# Mutating a nanobody against a RelE/ParE family toxin

The target was a type II toxin-antitoxin system RelE/ParE family toxin from Cyclobacteriaceae.

Target sequence: MKYSLHFIEEARLDIKEAFQWYDSKLPELGNSFLDSLYKSLEVIERNPYQYQIQLRSIRKAVLKRFPYLVIFTIKGQRVIVLGVIHSSRNPTVWKKRT

Starting nanobody, numbered sequentially rather than by an antibody scheme: QVQLVESGGGLVQAGGSLRLSCAASGSVSKIYAMGWYRQAPGKQREVVATSAIGRITIYADSVKGRFTISRDNDKNTVDLQMNNLKPEDTADYYCRATQSISADYSEAYWGQGTQVTVSS

Folding the sequences together gives this model.
Amino acid sequence: MKYSLHFIEEARLDIKEAFQWYDSKLPELGNSFLDSLYKSLEVIERNPYQYQIQLRSIRKAVLKRFPYLVIFTIKGQRVIVLGVIHSSRNPTVWKKRT
Amino acid sequence: QVQLVESGGGLVQAGGSLRLSCAASGSVSKIYAMGWYRQAPGKQREVVATSAIGRITIYADSVKGRFTISRDNDKNTVDLQMNNLKPEDTADYYCRATQSISADYSEAYWGQGTQVTVSS
């Protein structure tokens, strides 16, 4: 791999919260969310520059089958995940994490 | 065509420790995640801990601080160190792995399970 993935603590909490929410709705739904997330992270790690800049240096990827965004930036050979945010949330939530 | 085999289960006294191991074999290519789930009699299967790409780990609240998940990508194994075991940890423990099949498709696999019984 040319890039490495790193997560700020807020992004880790985003993932845990989303997982717990889906897991509480149906037994396999939390797993489906995580599988979709893991696939999106693999794609980002392979070619993070394919995603256009949204604001400053921040890029976003849309999860398949779930209304969530992976918010990240690139610093050198590091992909820094700033958030995993429901697509309906106000963008200010992740803009404060830069 | 990936097979997962769990080991390390057994009978242990409350307060004791066990280490579970799960090994993936067969047509293994790129495994994104491996994790542990459990099912007690009469209950639904629940997540215990998962370990994924980017060093993401998720623990059930009931095991946080007591259980530690670790993964060895060279051996395609995932272990679960279980400390300070309690009777409510009694369950069948299952390994789950997710592997990339194509650019747009991944596949999940389950092991057959290993029994953990915690007695007072």

All structures and binding outcomes here came from computation, not experiment.

## Ala33 to Ser and Ala52 to Asp

Both binder alanines, in CDR1 and CDR2 respectively, rested against target Tyr38. With Ser33 and Asp52, predicted affinity fell sharply. No reliable binding pose emerged. Burying a charge beside the aromatic ring may have been costly, but neither mutation was tested alone.

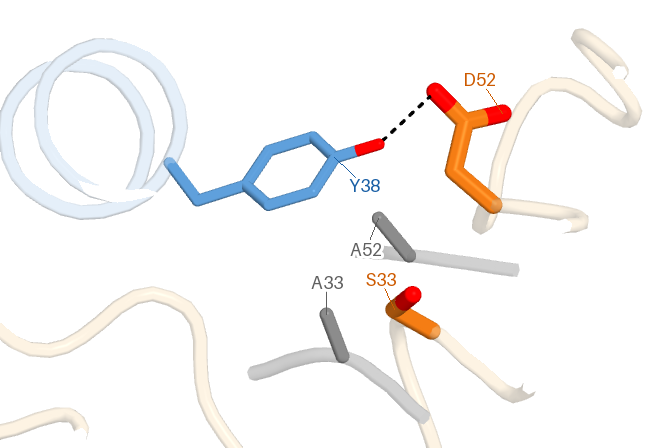
Ala52 to Asp and Ala33 to Ser beside target Tyr38, with old side chains gray, new ones orange and target residues blue. Dashes in these pictures mark polar contacts in a single prediction; only those that persist from model to model count as bonds in the text.

## Lys30 to Tyr and Gly54 to Pro

Binder Lys30 formed a salt bridge with target Glu42, while Gly54 grazed target Leu5, Phe7 and Arg12. The variant's predicted affinity was about that of the running best, still the starting design. Tyr30 made no lasting contact, but Pro54 met target Phe7 and formed a backbone hydrogen bond with Arg12, perhaps compensating.

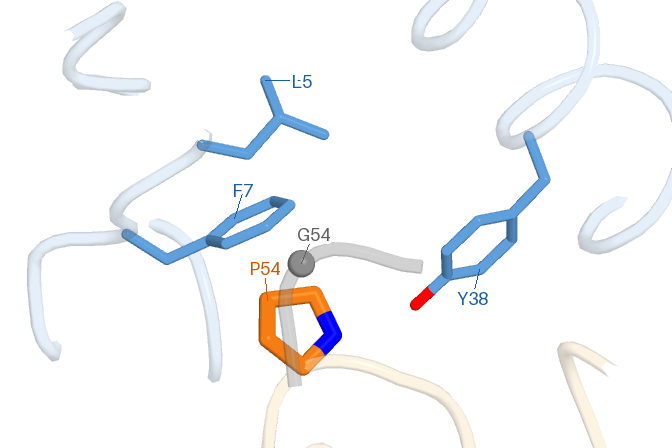
Gly54 to Pro, with target Leu5, Phe7 and Tyr38.

## Ile56 to Phe and Thr57 to Lys

In CDR2, Ile56 touched target Phe7, and Thr57 had no consistent partner. The mutations seemed to leave modelled complex formation unaffected. Phe56 reached target Phe7, Arg12, Ile15 and Tyr38, while Lys57 stayed unengaged. A larger hydrophobe apparently fitted without clear benefit.

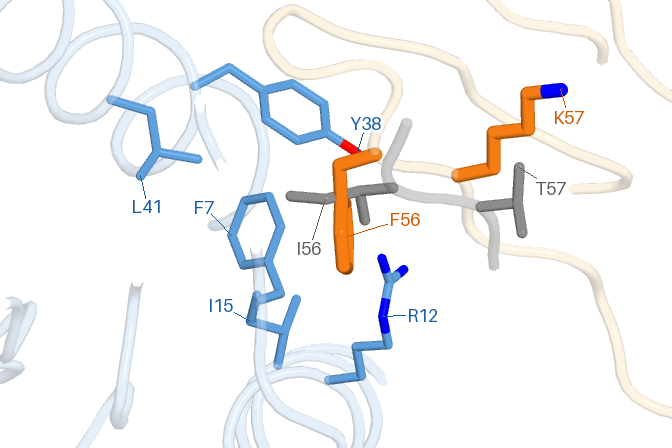
Ile56 to Phe and Thr57 to Lys, with target Phe7, Arg12, Ile15 and Tyr38.

## Ile56 to Asn and Arg96 to Thr

Binder Ile56 lay against target Phe7, and Arg96 in CDR3 touched target Asn31 and paired with Asp35. Prediction placed this variant far below the running best. It had no dependable pose, which could reflect lost hydrophobic packing, the lost salt bridge, or both.

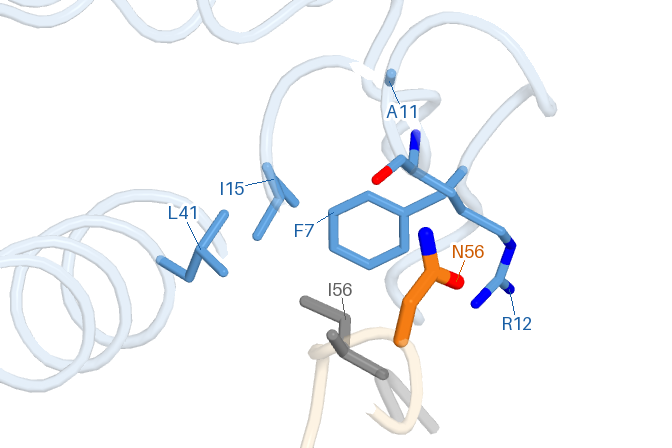
Ile56 to Asn, laid onto the earlier pose, with target Phe7, Arg12 and Ile15.

## Tyr32 to Trp and Thr98 to Val

Tyr32 in CDR1 touched target Tyr38 and hydrogen-bonded to Lys39 and Glu42, while Thr98 in CDR3 hydrogen-bonded to target Asp35. Predicted binding held steady. Trp32 contacted target Leu5, Tyr38, Leu41 and Glu42, and Val98 met target Tyr38. Added packing probably balanced the lost hydrogen bonds.

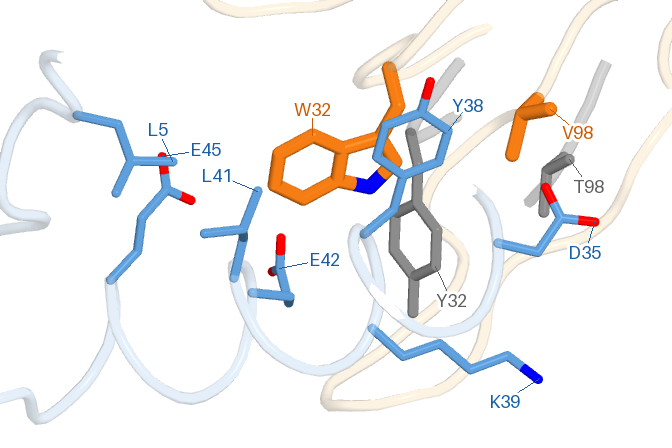
Tyr32 to Trp and Thr98 to Val, with target Asp35, Tyr38, Leu41 and Glu42.

## Ile58 to Gln

Ile58 in CDR2 leaned on target Leu34. Mutation to glutamine left the computed stability of the complex about the same. Gln58 lay against target Lys16 instead, suggesting that this position could exchange partners and tolerate polarity.

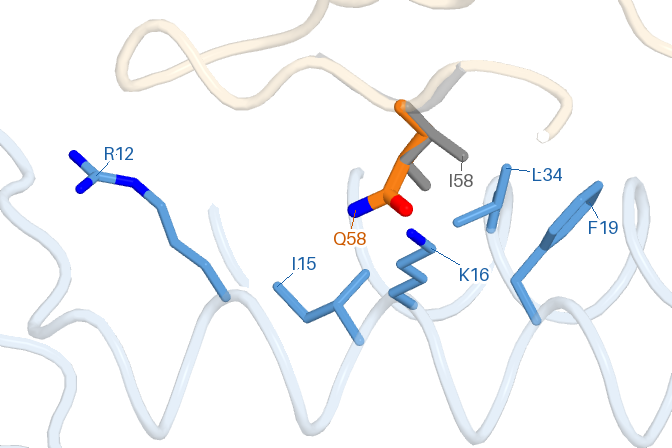
Ile58 to Gln, with target Lys16, Phe19 and Leu34.

## Lys30 to Arg and Ala52 to Asn

Binder Lys30 paired with target Glu42, and Ala52 touched target Tyr38. With both mutations, expected affinity hardly moved. Arg30 kept the salt bridge but approached the target's positive Lys2 and Arg46, possibly offsetting a new hydrogen bond from Asn52 to target Tyr38.

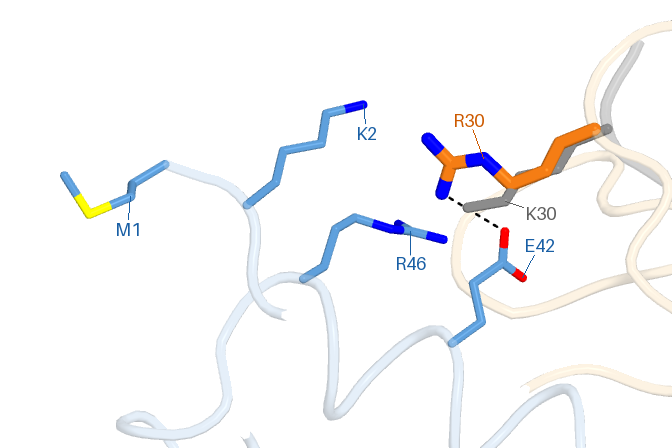
Lys30 to Arg, with target Lys2, Glu42 and Arg46.

## Asp104 to Gly and Ser106 to Thr

In CDR3, Asp104 formed a salt bridge with target Lys64, and Ser106 had no regular contact. This variant's predicted affinity was higher, and it replaced the starting design as the running best.

Gly104 gave up the bridge, while Thr106 settled against target Tyr38 and Lys39. Threonine's extra methyl group or glycine's flexibility may have helped the loop fit this helix.

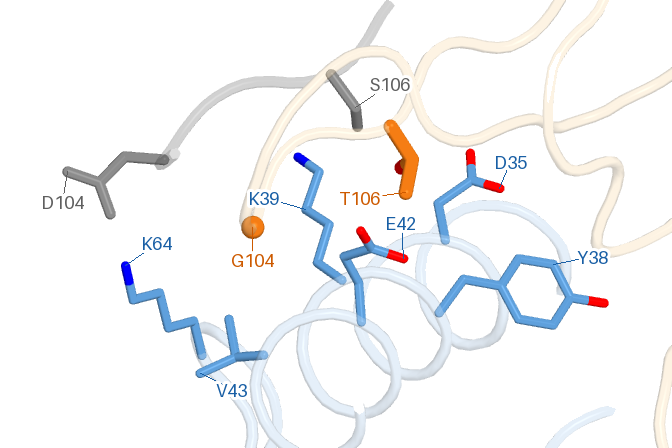
Ser106 to Thr and Asp104 to Gly, with target Tyr38, Lys39 and Lys64.

## Lys30 to Arg and Thr98 to Ser

Binder Lys30 now paired with target Glu45, while Thr98 hydrogen-bonded to target Asp35 and touched Tyr38. The mutations were predicted to favor complex formation, and both were kept.

Arg30 bridged target Glu42 and Glu45 and hydrogen-bonded to Tyr38, whereas Ser98 only brushed target Asp35. Arginine's broad charged group plausibly suited the acidic patch, though it had brought no gain alongside Asn52, so context seemed to matter.

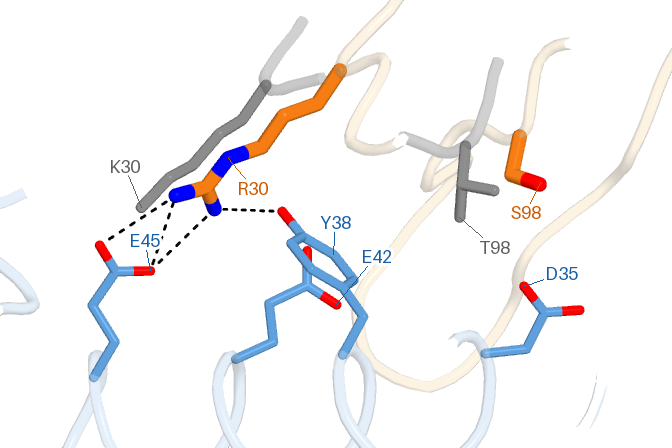
Lys30 to Arg and Thr98 to Ser, with target Asp35, Tyr38, Glu42 and Glu45.

## Tyr32 to Leu and Ile53 to Leu

Binder Tyr32 now hydrogen-bonded to target Asp35 and touched Tyr38, and Ile53 contacted target Phe7, Tyr38 and Leu41. The variant ranked below the running best in predicted binding. The pose shifted, with Leu32 moving to target Lys39 and Glu42 and Leu53 retaining only target Leu41. The leucines seemingly fitted less well around target Tyr38.

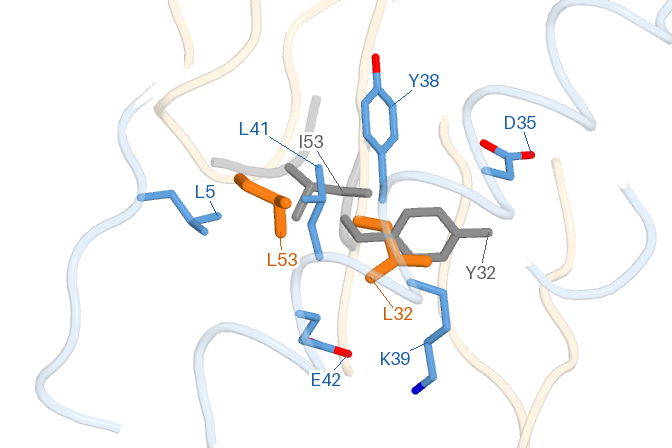
Ile53 to Leu and Tyr32 to Leu near target Tyr38, Lys39, Leu41 and Glu42, with the old binder laid onto the new pose.

## Tyr32 to Leu and Thr57 to Ser

Binder Tyr32 engaged target Asp35 and Tyr38, while Thr57 skimmed target Lys16. Predicted binding deteriorated greatly. Both new residues kept those neighbors, but Leu32 lacked the hydrogen bond to target Asp35, and binder Arg30 lost its own to target Tyr38. These losses may have contributed, though they did not fully explain so large a drop.

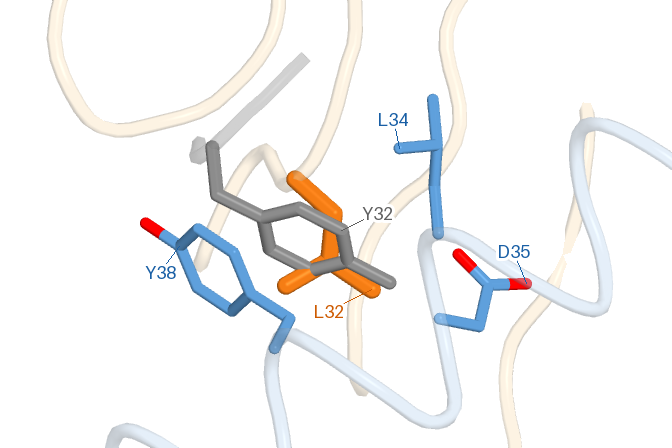
Tyr32 to Leu, with target Leu34, Asp35 and Tyr38.

## Gly54 to Asp

Gly54 in CDR2 made a backbone hydrogen bond with target Arg12. Aspartate left the modelled complex about as stable as before and was not kept. Asp54 touched target Phe7 and formed a salt bridge with Arg12, which perhaps only repaid the cost of stripping water from the charges.

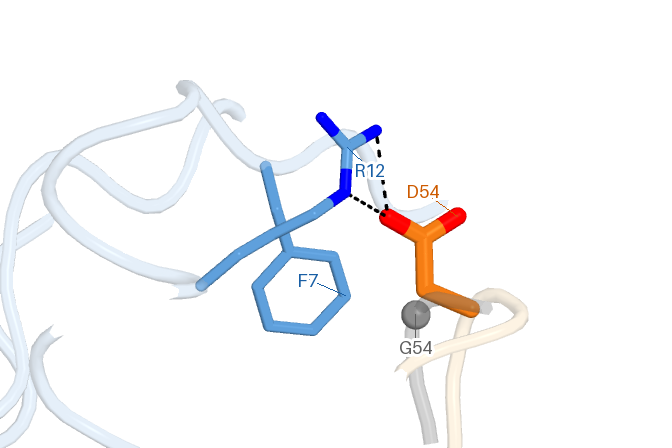
Gly54 to Asp, with target Phe7 and Arg12.

## Tyr32 to Arg and Gly104 to Tyr

Binder Tyr32 sat against target Asp35 and Tyr38, and Gly104 lightly touched target Lys39 and Glu42. When the binder carried both mutations, predicted affinity fell. Arg32 paired with target Glu42, binder Arg30 lost both salt bridges, and Tyr104 made little contact. The two arginines may have competed for one acidic patch.

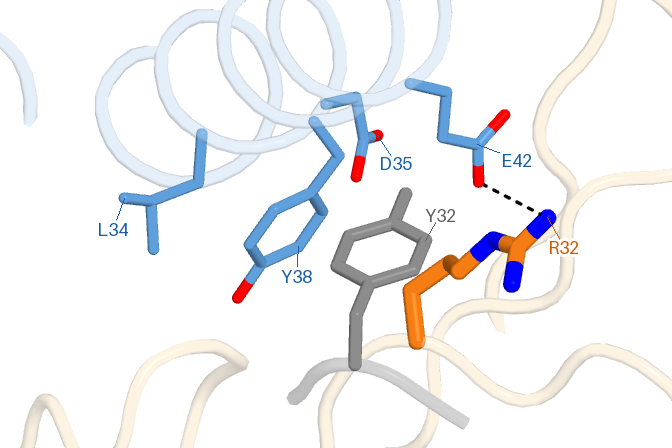
Tyr32 to Arg, with target Asp35, Tyr38 and Glu42.

## Ser100 to Leu

Ser100 in CDR3 touched target Tyr38 and hydrogen-bonded to Glu42. The leucine variant's computed affinity was higher, making it the running best.

Leu100 lay against target Lys39 and Glu42, and binder Ile53 and Tyr59 gained backbone hydrogen bonds to target Tyr38 and Gln20, respectively. Charged side chains have nonpolar stems, and covering these was probably worth more than serine's hydrogen bond.

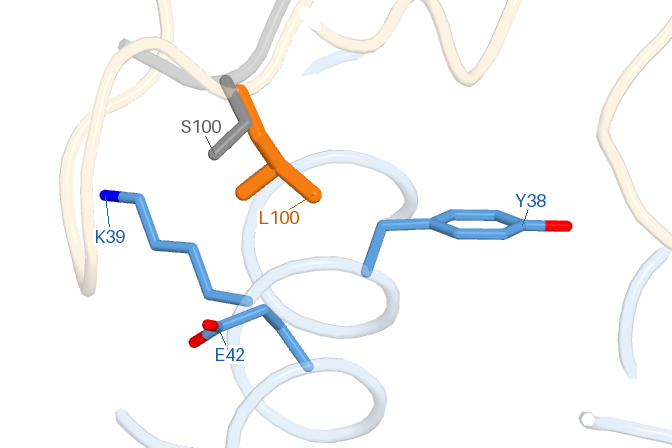
Ser100 to Leu, with target Tyr38, Lys39 and Glu42.

## Ser98 to His

Binder Ser98 scarcely reached target Asp35. Histidine seemed to leave predicted complex formation unaffected, so serine stayed. His98 touched target Asn31 and hydrogen-bonded to Asp35. As the earlier mutations here also suggested, that bond appeared dispensable.

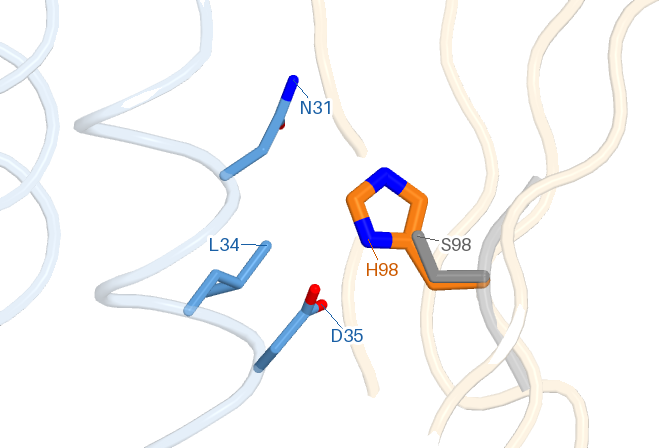
Ser98 to His, with target Asn31, Leu34 and Asp35.

## Ile53 to Val and Ile56 to Asn

Binder Ile53 held target Tyr38 through packing and a backbone hydrogen bond, while Ile56 contacted target Arg12 and Ile15. The calculations put this variant far below the running best, without a trustworthy pose. Both Asn56 variants had now fared badly while Phe56 was tolerated, suggesting a need for hydrophobicity there, although Asn56 was never tested alone.

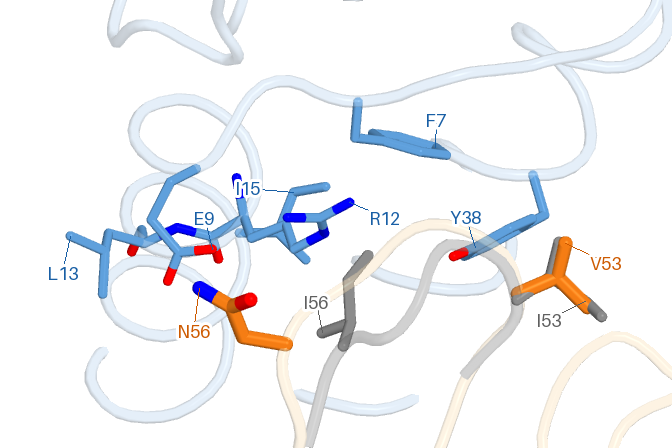
Ile56 to Asn and Ile53 to Val, with target Phe7, Arg12, Ile15 and Tyr38.

## Leu100 to Asn

Binder Leu100 rested on target Lys39 and Glu42. With asparagine, predicted binding weakened greatly. Asn100 touched target Tyr38 and hydrogen-bonded to Glu42, as serine had, and the backbone bonds gained with leucine disappeared. Since asparagine and leucine are similar in size, nonpolar character was the likely advantage.

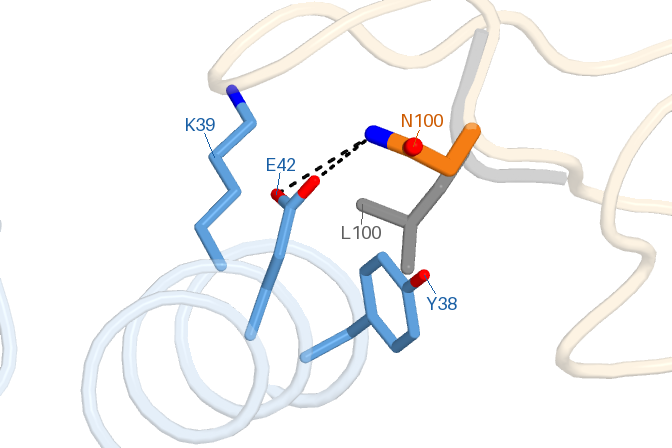
Leu100 to Asn, with target Tyr38, Lys39 and Glu42.

## Ala52 to Phe and Ala103 to Gly

Binder Ala52 contacted only target Tyr38, and Ala103 in CDR3 grazed target Arg46. The mutations stabilized the modelled complex and were kept.

Phe52 spread across target Leu34, Leu37, Tyr38 and Leu41, while Gly103 had no persistent contact. Filling this hydrophobic helix face was the likelier cause, although a contribution from glycine could not be excluded.

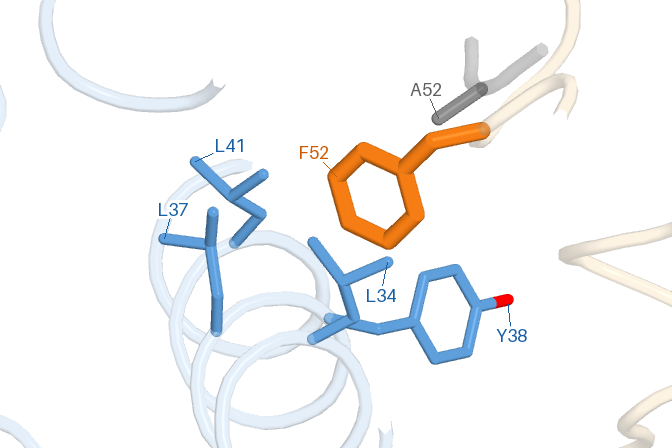
Ala52 to Phe, with target Leu34, Leu37, Tyr38 and Leu41.

## What the target wants from a binder

The best design overall carried Arg30, Phe52, Ser98, Leu100, Gly103, Gly104 and Thr106, and its predicted binding was far better than the starting design's.

Final sequence: QVQLVESGGGLVQAGGSLRLSCAASGSVSRIYAMGWYRQAPGKQREVVATSFIGRITIYADSVKGRFTISRDNDKNTVDLQMNNLKPEDTADYYCRASQLISGGYTEAYWGQGTQVTVSS

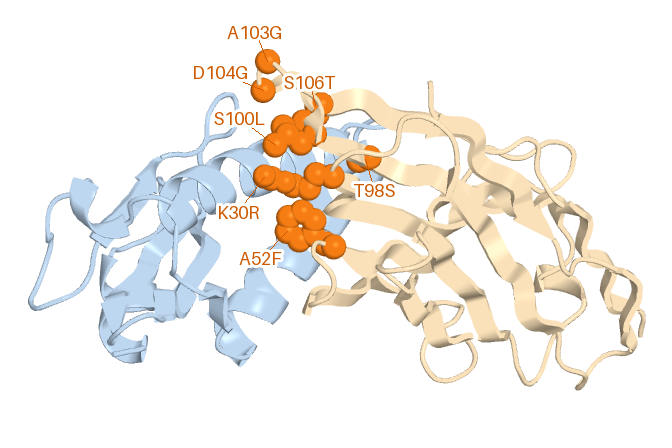
The final complex, with the target pale blue, the binder pale orange and side chains differing from the start as orange spheres.

The predictions favored surrounding target Tyr38 and covering its helix. On the binder, this meant a large hydrophobe at 52, leucine at 100, an aromatic residue at 32, and arginine at 30 within reach of target Glu42. Gly104 and Thr106 were favored as a pair beside target Lys39. Hydrophobic binder residues at 53 and 56 extended the interface over target Phe7 and Ile15, while binder Val47, Thr50 and Ile58 covered target Phe19.

The predictions argued most directly against small polar residues at binder position 100. Paired mutations also cautioned against aspartate at 52, asparagine at 56, and leucine or arginine at 32. An added salt bridge at 54 or hydrogen bond at 98 brought no clear gain, so well-placed nonpolar packing appeared the more promising route to higher predicted affinity.